# Reshaping a nanobody against an archaeal DUF4288 protein

The target was a DUF4288 domain-containing protein from a Nitrosopumilaceae archaeon. The site was a patch of beta strands beside a helix, mixing aromatic and aliphatic side chains with charged ones.

Target sequence: MKYAVGLLIELRHSTPSKDENLWEYRVVLVEAICEEEAREKAEILGKDYETTYEALKGDFVTWKFIQVDSVSEIEDEGLKDGSELFSRFMSDSTVKSLLTPFDD

Starting nanobody: QVQLVESGGGLVQPGGRLRLSCAASGFTGRIDAGQWYRQSPGTERELVAAIIVQGDKADYGDSVKGRFTISRDNAKTTVYLEMNSLKPEDTATYYCSAIAQGKQYWGRGTQVTVSS

This is the structural model for those sequences.
Amino acid sequence: MKYAVGLLIELRHSTPSKDENLWEYRVVLVEAICEEEAREKAEILGKDYETTYEALKGDFVTWKFIQVDSVSEIEDEGLKDGSELFSRFMSDSTVKSLLTPFDD
Amino acid sequence: QVQLVESGGGLVQPGGRLRLSCAASGFTGRIDAGQWYRQSPGTERELVAAIIVQGDKADYGDSVKGRFTISRDNAKTTVYLEMNSLKPEDTATYYCSAIAQGKQYWGRGTQVTVSS
């Protein structure tokens, strides 16, 4: 079975900066026999994405895997226009934060 | 098996421009981050530009800010450095670096010489 797994990744700077940390929600495909196996594979992929490298002005950037946020089975029928790959509900407060340019 | 190949270096007069390219081969994924370093003989390697590819978030060293632009192609497998208003002090071997799937890769470098 095919699953769309959502990975939450934080880009951390080693030195404080005027900019907030950047976050990535990365959706990747895994093949697994069940949801539990898909989550285990997603955890491994998330850890494999972790890295640290030199940035400007003596800073370092770390891509830190935080969690598997979602696991969604992709339907058996082939991919076509309208095929659902990924879906989640969000709280009202989460959506309000996304729709404003600055979160109080 | 991932290889980075730089191109676009050469000899140019002060005030000139060049565009460097750094093409990734040997994998089908995208580059997560790209960087340009430079080094002159007898000096330490200097990071001059960096980009987080998916968000097009770029940053620059003070010596090149406003003159250099880092960018990427639509497929996110090539990183560019557009160098304008070149100075003799920009003469160096330029190396690209790319981060993909948790690993950092390095190119072999391309020579840029700014001289009258």
């Amino acid at each position: 079975m095919k699953y769309a797994v959502g990975l939450l990744i934080e880009l951390r700077h080693s030195t404080p900066s005027k900019d907030e940390n950047l976050w990535e929600y990365r959706v990747v495909l895994v093949e697994a026999i069940c949801e539990e196996e898909a989550r285990e594979k997603a955890e491994i992929l998330g850890k494999d994405y972790e890295t640290t490298y030199e940035a400007l002005k003596g800073d370092f950037v770390t891509w830190k895997f935080i969690q598997v946020d979602s696991v969604s089975e992709i339907e058996d029928e082939g991919l076509k226009d309208g095929s659902e790959l990924f879906s989640r509900f969000m709280s009202d407060s989460t959506v309000k934060s996304l729709l404003t340019p600055f979160d109080d | 098996q991932v290889q980075l190949v730089e191109s676009g270096g050469g000899l140019v007069q002060p005030g000139g421009r060049l565009r460097l390219s750094c093409a990734a081969s040997g994998f089908t994924g995208r580059i997560d981050a790209g960087q340009w370093y430079r080094q002159s003989p007898g000096t330490e390697r200097e990071l001059v530009a960096a980009i987080i590819v998916q968000g097009d978030k770029a940053d620059y060293g003070d010596s090149v800010k406003g003159r250099f632009t880092i960018s990427r192609d639509n497929a996110k497998t090539t990183v560019y450095l557009e160098m304008n208003s070149l100075k003799p002090e920009d003469t160096a071997t330029y190396y690209c670096s790319a981060i993909a799937q948790g690993k950092q890769y390095w190119g072999r470098g391309t020579q840029v010489t700014v001289s009258s």

Residues are numbered sequentially along each chain, not by an antibody scheme. All structures and binding changes here came from computer prediction, not from the lab.

In the starting model, the nanobody's CDR loops met the target's R26, Y53 and W63, among others. Binder Q35 and Y37 hydrogen-bonded to target E54, and framework L47 rested against target A55 and L56. A script chose the changes, applying each to the best design so far, called the template.

## G102->H

Binder G102, in CDR3, only grazed the target from D48 to T51. The histidine variant was predicted to bind far more weakly than the template. The model could not place it confidently. Glycine fits tight spaces and allows unusual backbone angles, and either property may have mattered.

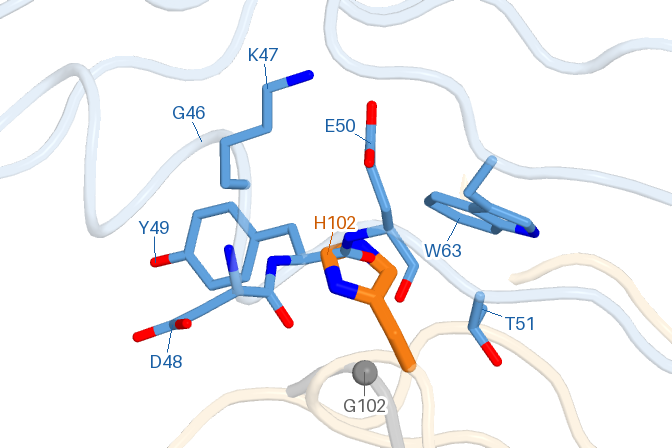
G102->H laid onto the template's pose near target D48 to T51, with the old side chain gray, the new one orange and target residues blue. Each close-up shows one of several predicted models, with close polar atoms joined by dashes; a bond that most other predictions lack is treated as absent in the text.

## R30->S

In CDR1, binder R30 formed a salt bridge with target E24 while sitting near the like-charged R26. Introducing serine lowered predicted binding. S30 made no lasting contact, although binder Q101 settled against target Y49. In this template, the attraction to E24 may have outweighed the repulsion from R26.

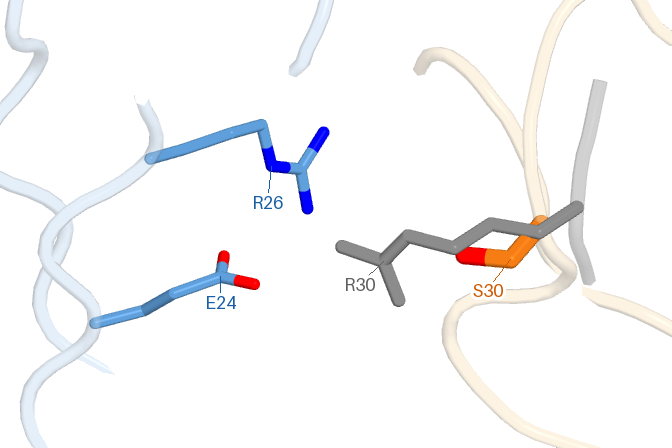
R30->S beside target E24 and R26.

## D59->G

Binder D59, in CDR2, lay against target L56. With glycine there, expected affinity fell sharply. No reliable pose emerged, so the cause was uncertain, but removing the side chain may have cost both that contact and some local rigidity.

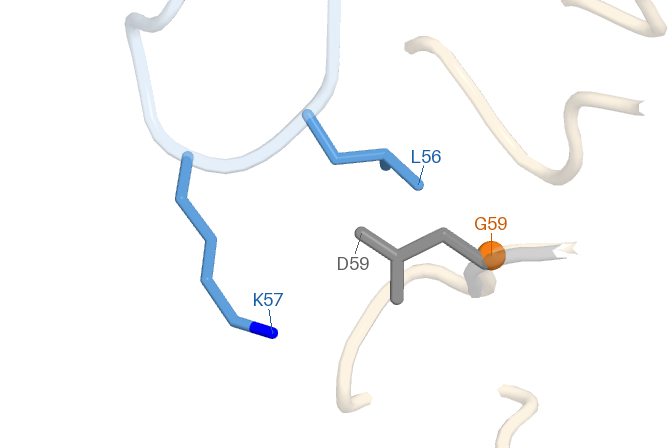
D59->G laid onto the template's pose, with target L56 and K57.

## Q104->W

Binder Q104, in CDR3, just brushed target Y53. With tryptophan in its place, binding was likely to be much poorer, according to the model. The variant had no convincing docked position, and the old, marginal contact did not explain so large a loss.

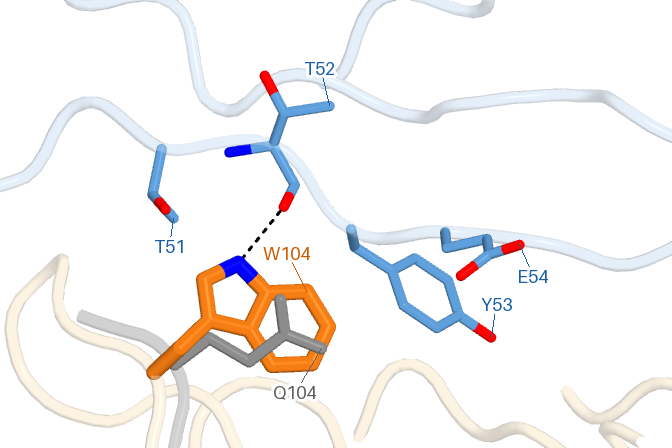
Q104->W near target T51 to E54.

## D59->E and I99->V

This variant lengthened binder D59, which touched target L56, and shortened CDR3's I99, which leaned on target Y53. The predicted result was weakened binding.

E59 still touched L56, and V99 reached T51 as well as Y53. Binder Q35 came against Y53, but both it and Y37 lost their hydrogen bonds to target E54. That loss was a plausible cause, though it could not be assigned to either change.

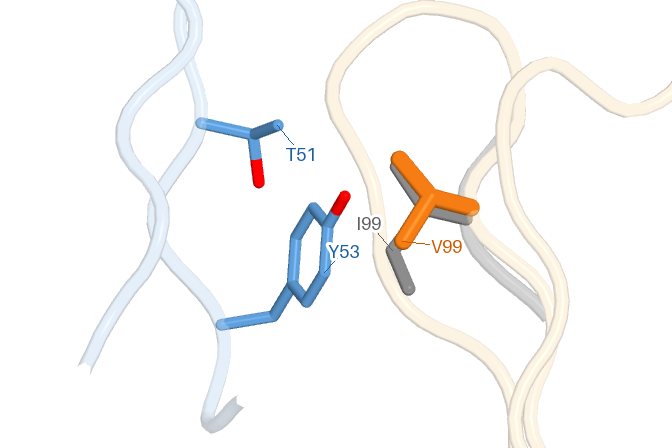
I99->V with target T51 and Y53.

## I52->V

Binder I52, in CDR2, nestled among target L11, L22 and W63. The model suggested that valine hindered recognition. V52 kept L11 and W63 but lost L22, so being one carbon shorter probably left this hydrophobic patch less well covered.

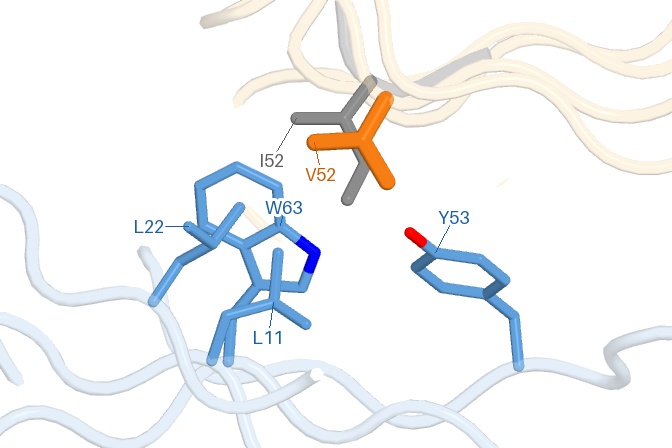
I52->V among target L11, L22, Y53 and W63.

## D59->Y

Here binder D59, the neighbor of target L56, became a large aromatic residue. The variant was predicted to bind much more weakly, and the model found no pose it could trust. Since glycine had also fared badly, aspartate's modest size or its negative charge near target K57 may have been important.

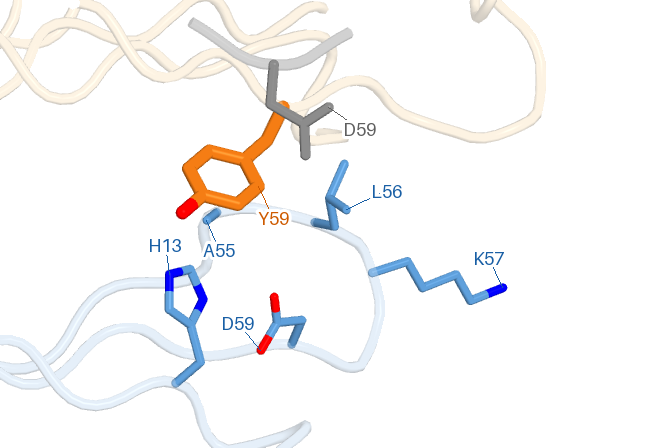
Binder D59->Y near the target's H13, A55, L56, K57 and D59.

## Q101->W

Binder Q101, in CDR3, made only glancing contact with D48 and Y49 on the target's helix. Introducing tryptophan raised predicted binding, and this variant became the template.

W101 lay against the strand residues L7, R26 and V28 and the helix residues L45, D48 and Y49, and hydrogen-bonded to the backbone of L45. Binder D32 gained contact with Y49, while R30 left both E24 and R26. A more hydrophobic side chain probably suited this largely nonpolar area better than glutamine did.

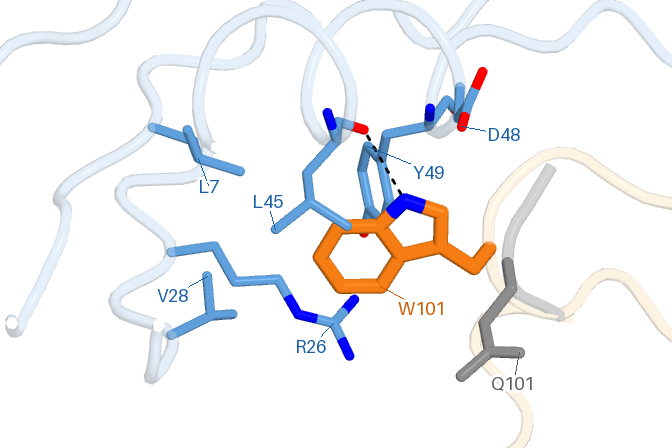
Q101->W with target L7, R26, V28, L45, D48 and Y49.

## I52->V alongside W101

In the new template, binder I52 touched target L11 and W63. With valine substituted, expected affinity decreased again.

V52 lost both contacts and merely skimmed Y53. Binder R30 returned to E24 and R26, and G102 formed a backbone-to-backbone hydrogen bond with target Y49. These gains apparently could not make up for the shorter reach at position 52.

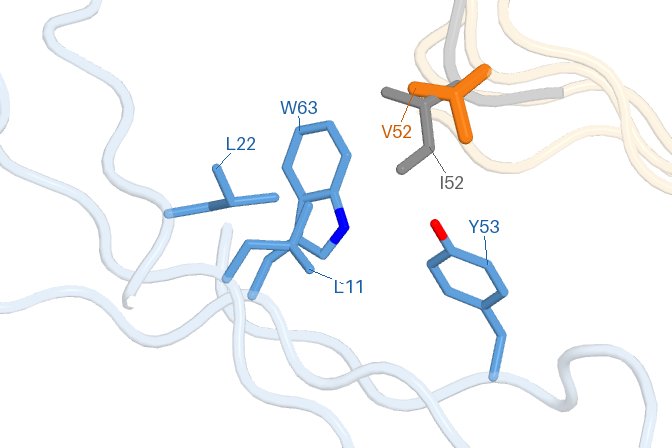
I52->V with target L11, L22, Y53 and W63.

## A33->F

Binder A33, in CDR1, sat against target Y53. Modelled binding was far poorer with phenylalanine.

F33 still touched Y53 but found no new partner. Binder D32 gained a hydrogen bond to Y49, R30 approached the like-charged R26, and L47 lost contact with target E54. The ring may have been too bulky, nudging the surrounding interface out of place.

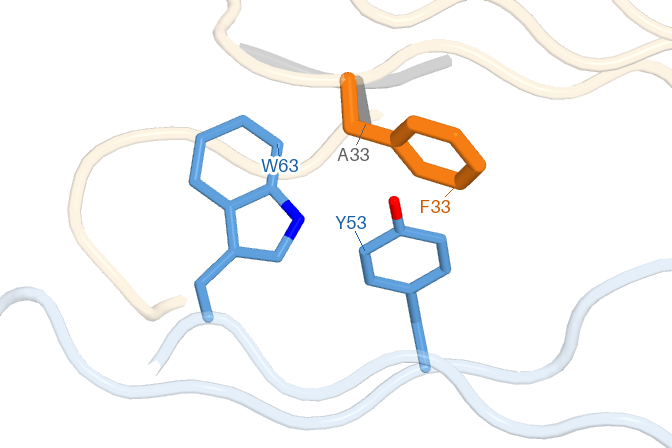
A33->F beside target Y53 and W63.

## D32->E

Binder D32, in CDR1, formed a salt bridge with target R26 and touched Y49 and W63. The prediction for glutamate was weakened binding. E32 kept all the same partners, so the contacts did not explain the loss. Its extra methylene may have made the same salt bridge more costly to hold in place.

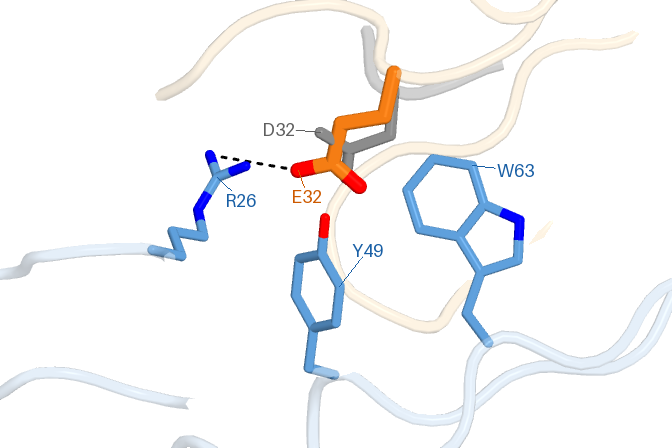
D32->E with target R26, Y49 and W63.

## A33->V

Binder A33, still resting on target Y53, next became valine. The model suggested that this enhanced recognition, and V33 joined W101 in the template.

V33 touched W63 as well as Y53, and binder I99 picked up T51. Meanwhile I52 lost L11, and binder D59 lost a salt bridge it had made with target K57. A small branched side chain seemed to fill the space by the aromatic rings without the crowding suspected for phenylalanine.

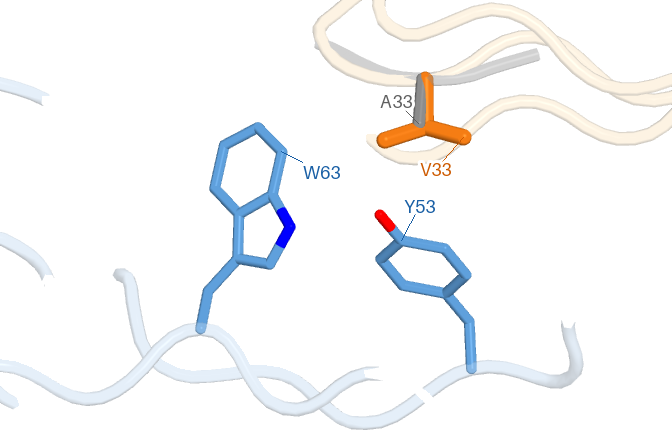
A33->V beside target Y53 and W63.

## Q54->G and G55->A

Neither binder Q54 nor G55, both in CDR2, had a persistent target contact. The double variant was predicted to bind more strongly, and both changes were carried forward.

G54 stayed clear of the target and A55 only brushed L22, but binder I52 regained L11. Shifting the glycine by one position may have let the loop present I52 better. Neither change was tested alone, so the credit belonged to the pair.

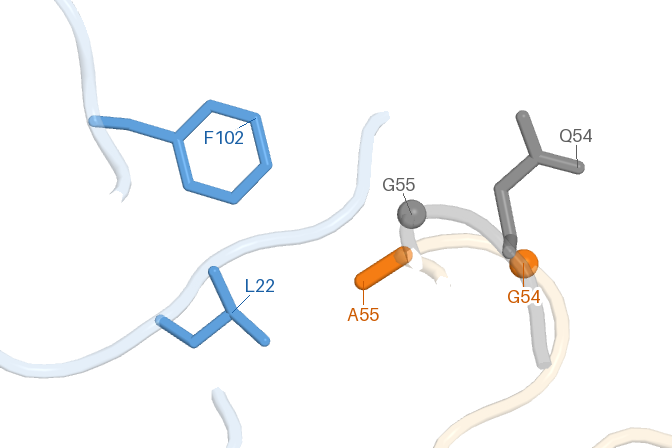
Q54->G and G55->A near target L22 and F102.

## I52->T and G102->Y

Binder I52 now touched target L11, L22 and W63, while G102 still skirted D48 to T51. Introducing threonine and tyrosine together greatly lowered predicted binding.

T52 kept only faint contacts. Y102 lay against D48 and Y49, with a backbone-mediated hydrogen bond to T51. Binder I99 lost T51, and D32 came near the like-charged target E24. Shortening position 52 and enlarging position 102 had each been unfavorable before, so either could have been responsible.

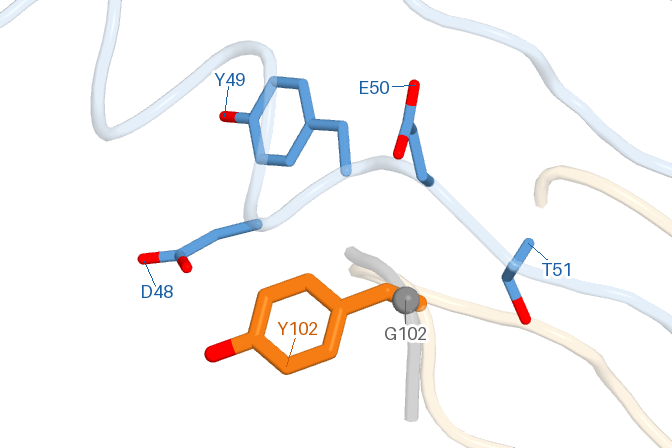
G102->Y with target D48, Y49, E50 and T51.

## I99->A

Binder I99 rested on the target strand at T51 and Y53. With alanine, expected affinity dropped steeply. A99 held no stable contact, which suggested that a lone methyl group could not reach the surface that isoleucine had covered.

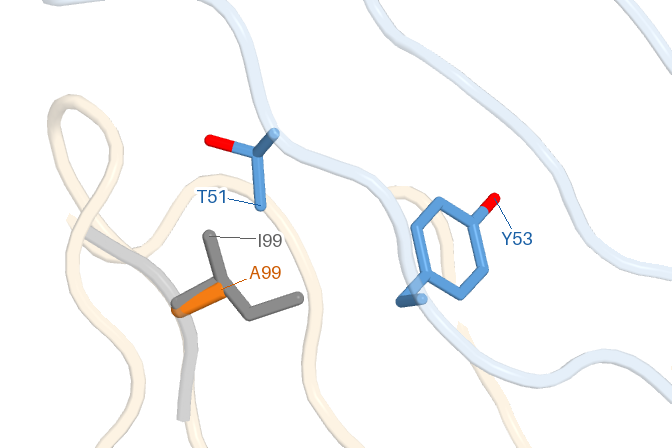
I99->A with target T51 and Y53.

## D32->E alongside V33, G54 and A55

Binder D32 still paired with target R26 and touched Y49 and W63. With glutamate, modelled binding was again poorer, and again the partners were unchanged. The repeat suggested a preference for the shorter acid that the contacts alone did not reveal.

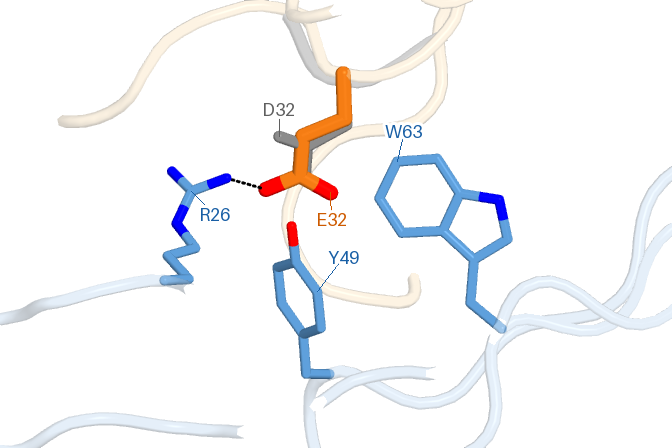
D32->E near target R26, Y49 and W63.

## W101->I

Binder W101 spanned target L7, R26, V28, L45, D48 and Y49. With isoleucine, predicted binding was about unchanged, and the template kept its tryptophan.

I101 touched only D48 and Y49. Binder D32 lost Y49 and I52 lost W63, while G102 gained a backbone-mediated hydrogen bond to T51. Tryptophan's wide reach therefore seemed dispensable. A hydrophobic group by the helix may have been enough, perhaps helped by the new bond.

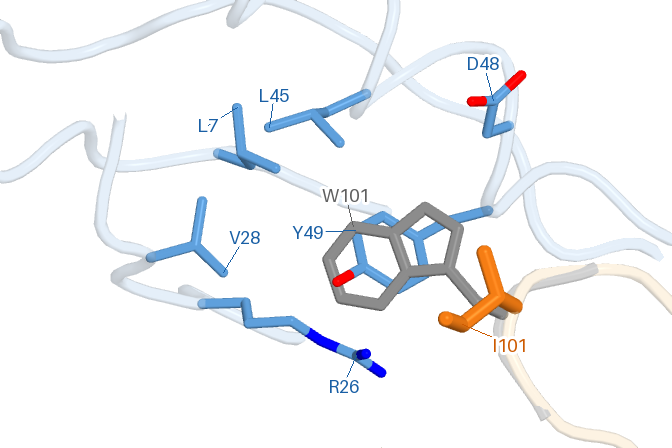
W101->I with target L7, R26, V28, L45, D48 and Y49.

## V33->M and I99->H

Binder V33 touched target Y53 and W63, and I99 touched T51 and Y53. The model suggested that methionine and histidine together severely hindered recognition. Each new residue kept only Y53. Losing W63 and T51 pointed to a worse fit around that tyrosine, though the two effects could not be separated.

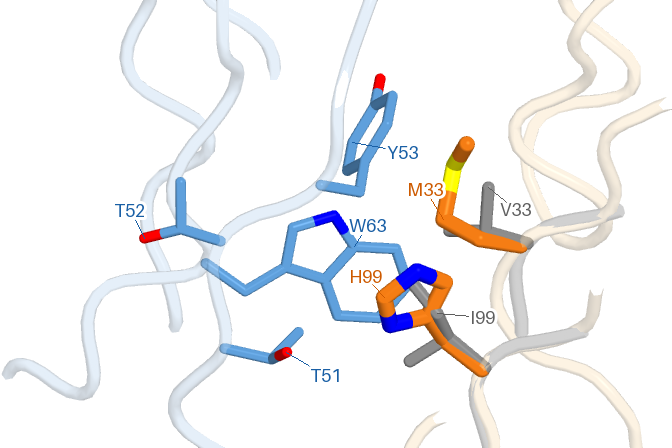
V33->M and I99->H with target T51, T52, Y53 and W63.

## V33->I and I99->N

Starting again from binder V33 against target Y53 and W63, and I99 against T51 and Y53, this variant introduced isoleucine and asparagine. It was predicted to bind more weakly than the template.

I33 retained both aromatic partners. N99 hydrogen-bonded to T51 but gave up Y53. Trading nonpolar contact for a polar bond was a plausible cost, although the extra bulk at position 33 could also have contributed.

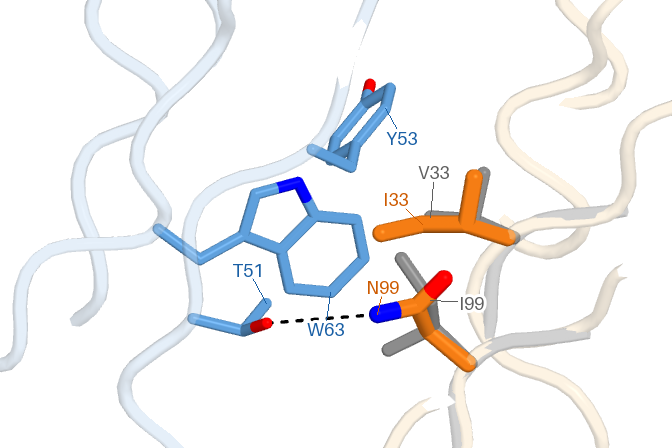
V33->I and I99->N with target T51, Y53 and W63.

## The resulting design

The best design carried A33->V, Q54->G, G55->A and Q101->W. Its predicted binding was far better than the starting nanobody's, and its interface was modelled with confidence.

Final sequence: QVQLVESGGGLVQPGGRLRLSCAASGFTGRIDVGQWYRQSPGTERELVAAIIVGADKADYGDSVKGRFTISRDNAKTTVYLEMNSLKPEDTATYYCSAIAWGKQYWGRGTQVTVSS

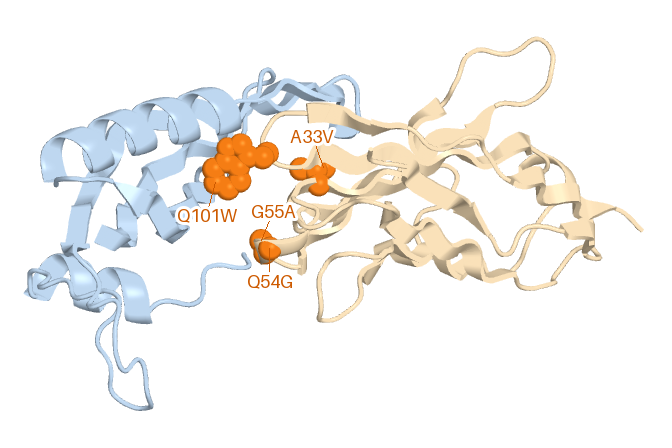
The whole final complex, with the target pale blue, the binder pale orange and the side chains that differ from the start shown as orange spheres.

## What this target wants from a binder

The predictions favored well-sized hydrophobic side chains around target Y53 and W63: valine at binder position 33, isoleucine at 99 to cover T51 and Y53, and isoleucine at 52 to reach L11, L22 and W63. Beside the helix, they favored a hydrophobic residue at 101, with tryptophan and isoleucine performing about equally. In CDR2, they preferred G54 and A55 as a pair.

Among polar positions, the model favored aspartate at binder position 32, paired with target R26, and at 59, beside target L56. The hydrogen bonds from binder Q35 and Y37 to target E54, and L47's contact with E54 to L56, were part of the final interface, though those binder residues were never changed.

The predictions argued against shortening binder I52 or I99, lengthening D32, replacing D59 with glycine or tyrosine, and putting bulky rings at positions 33, 102 or 104. Serine at 30 was also disfavored in the starting design, although R30's salt bridge was absent from the final one.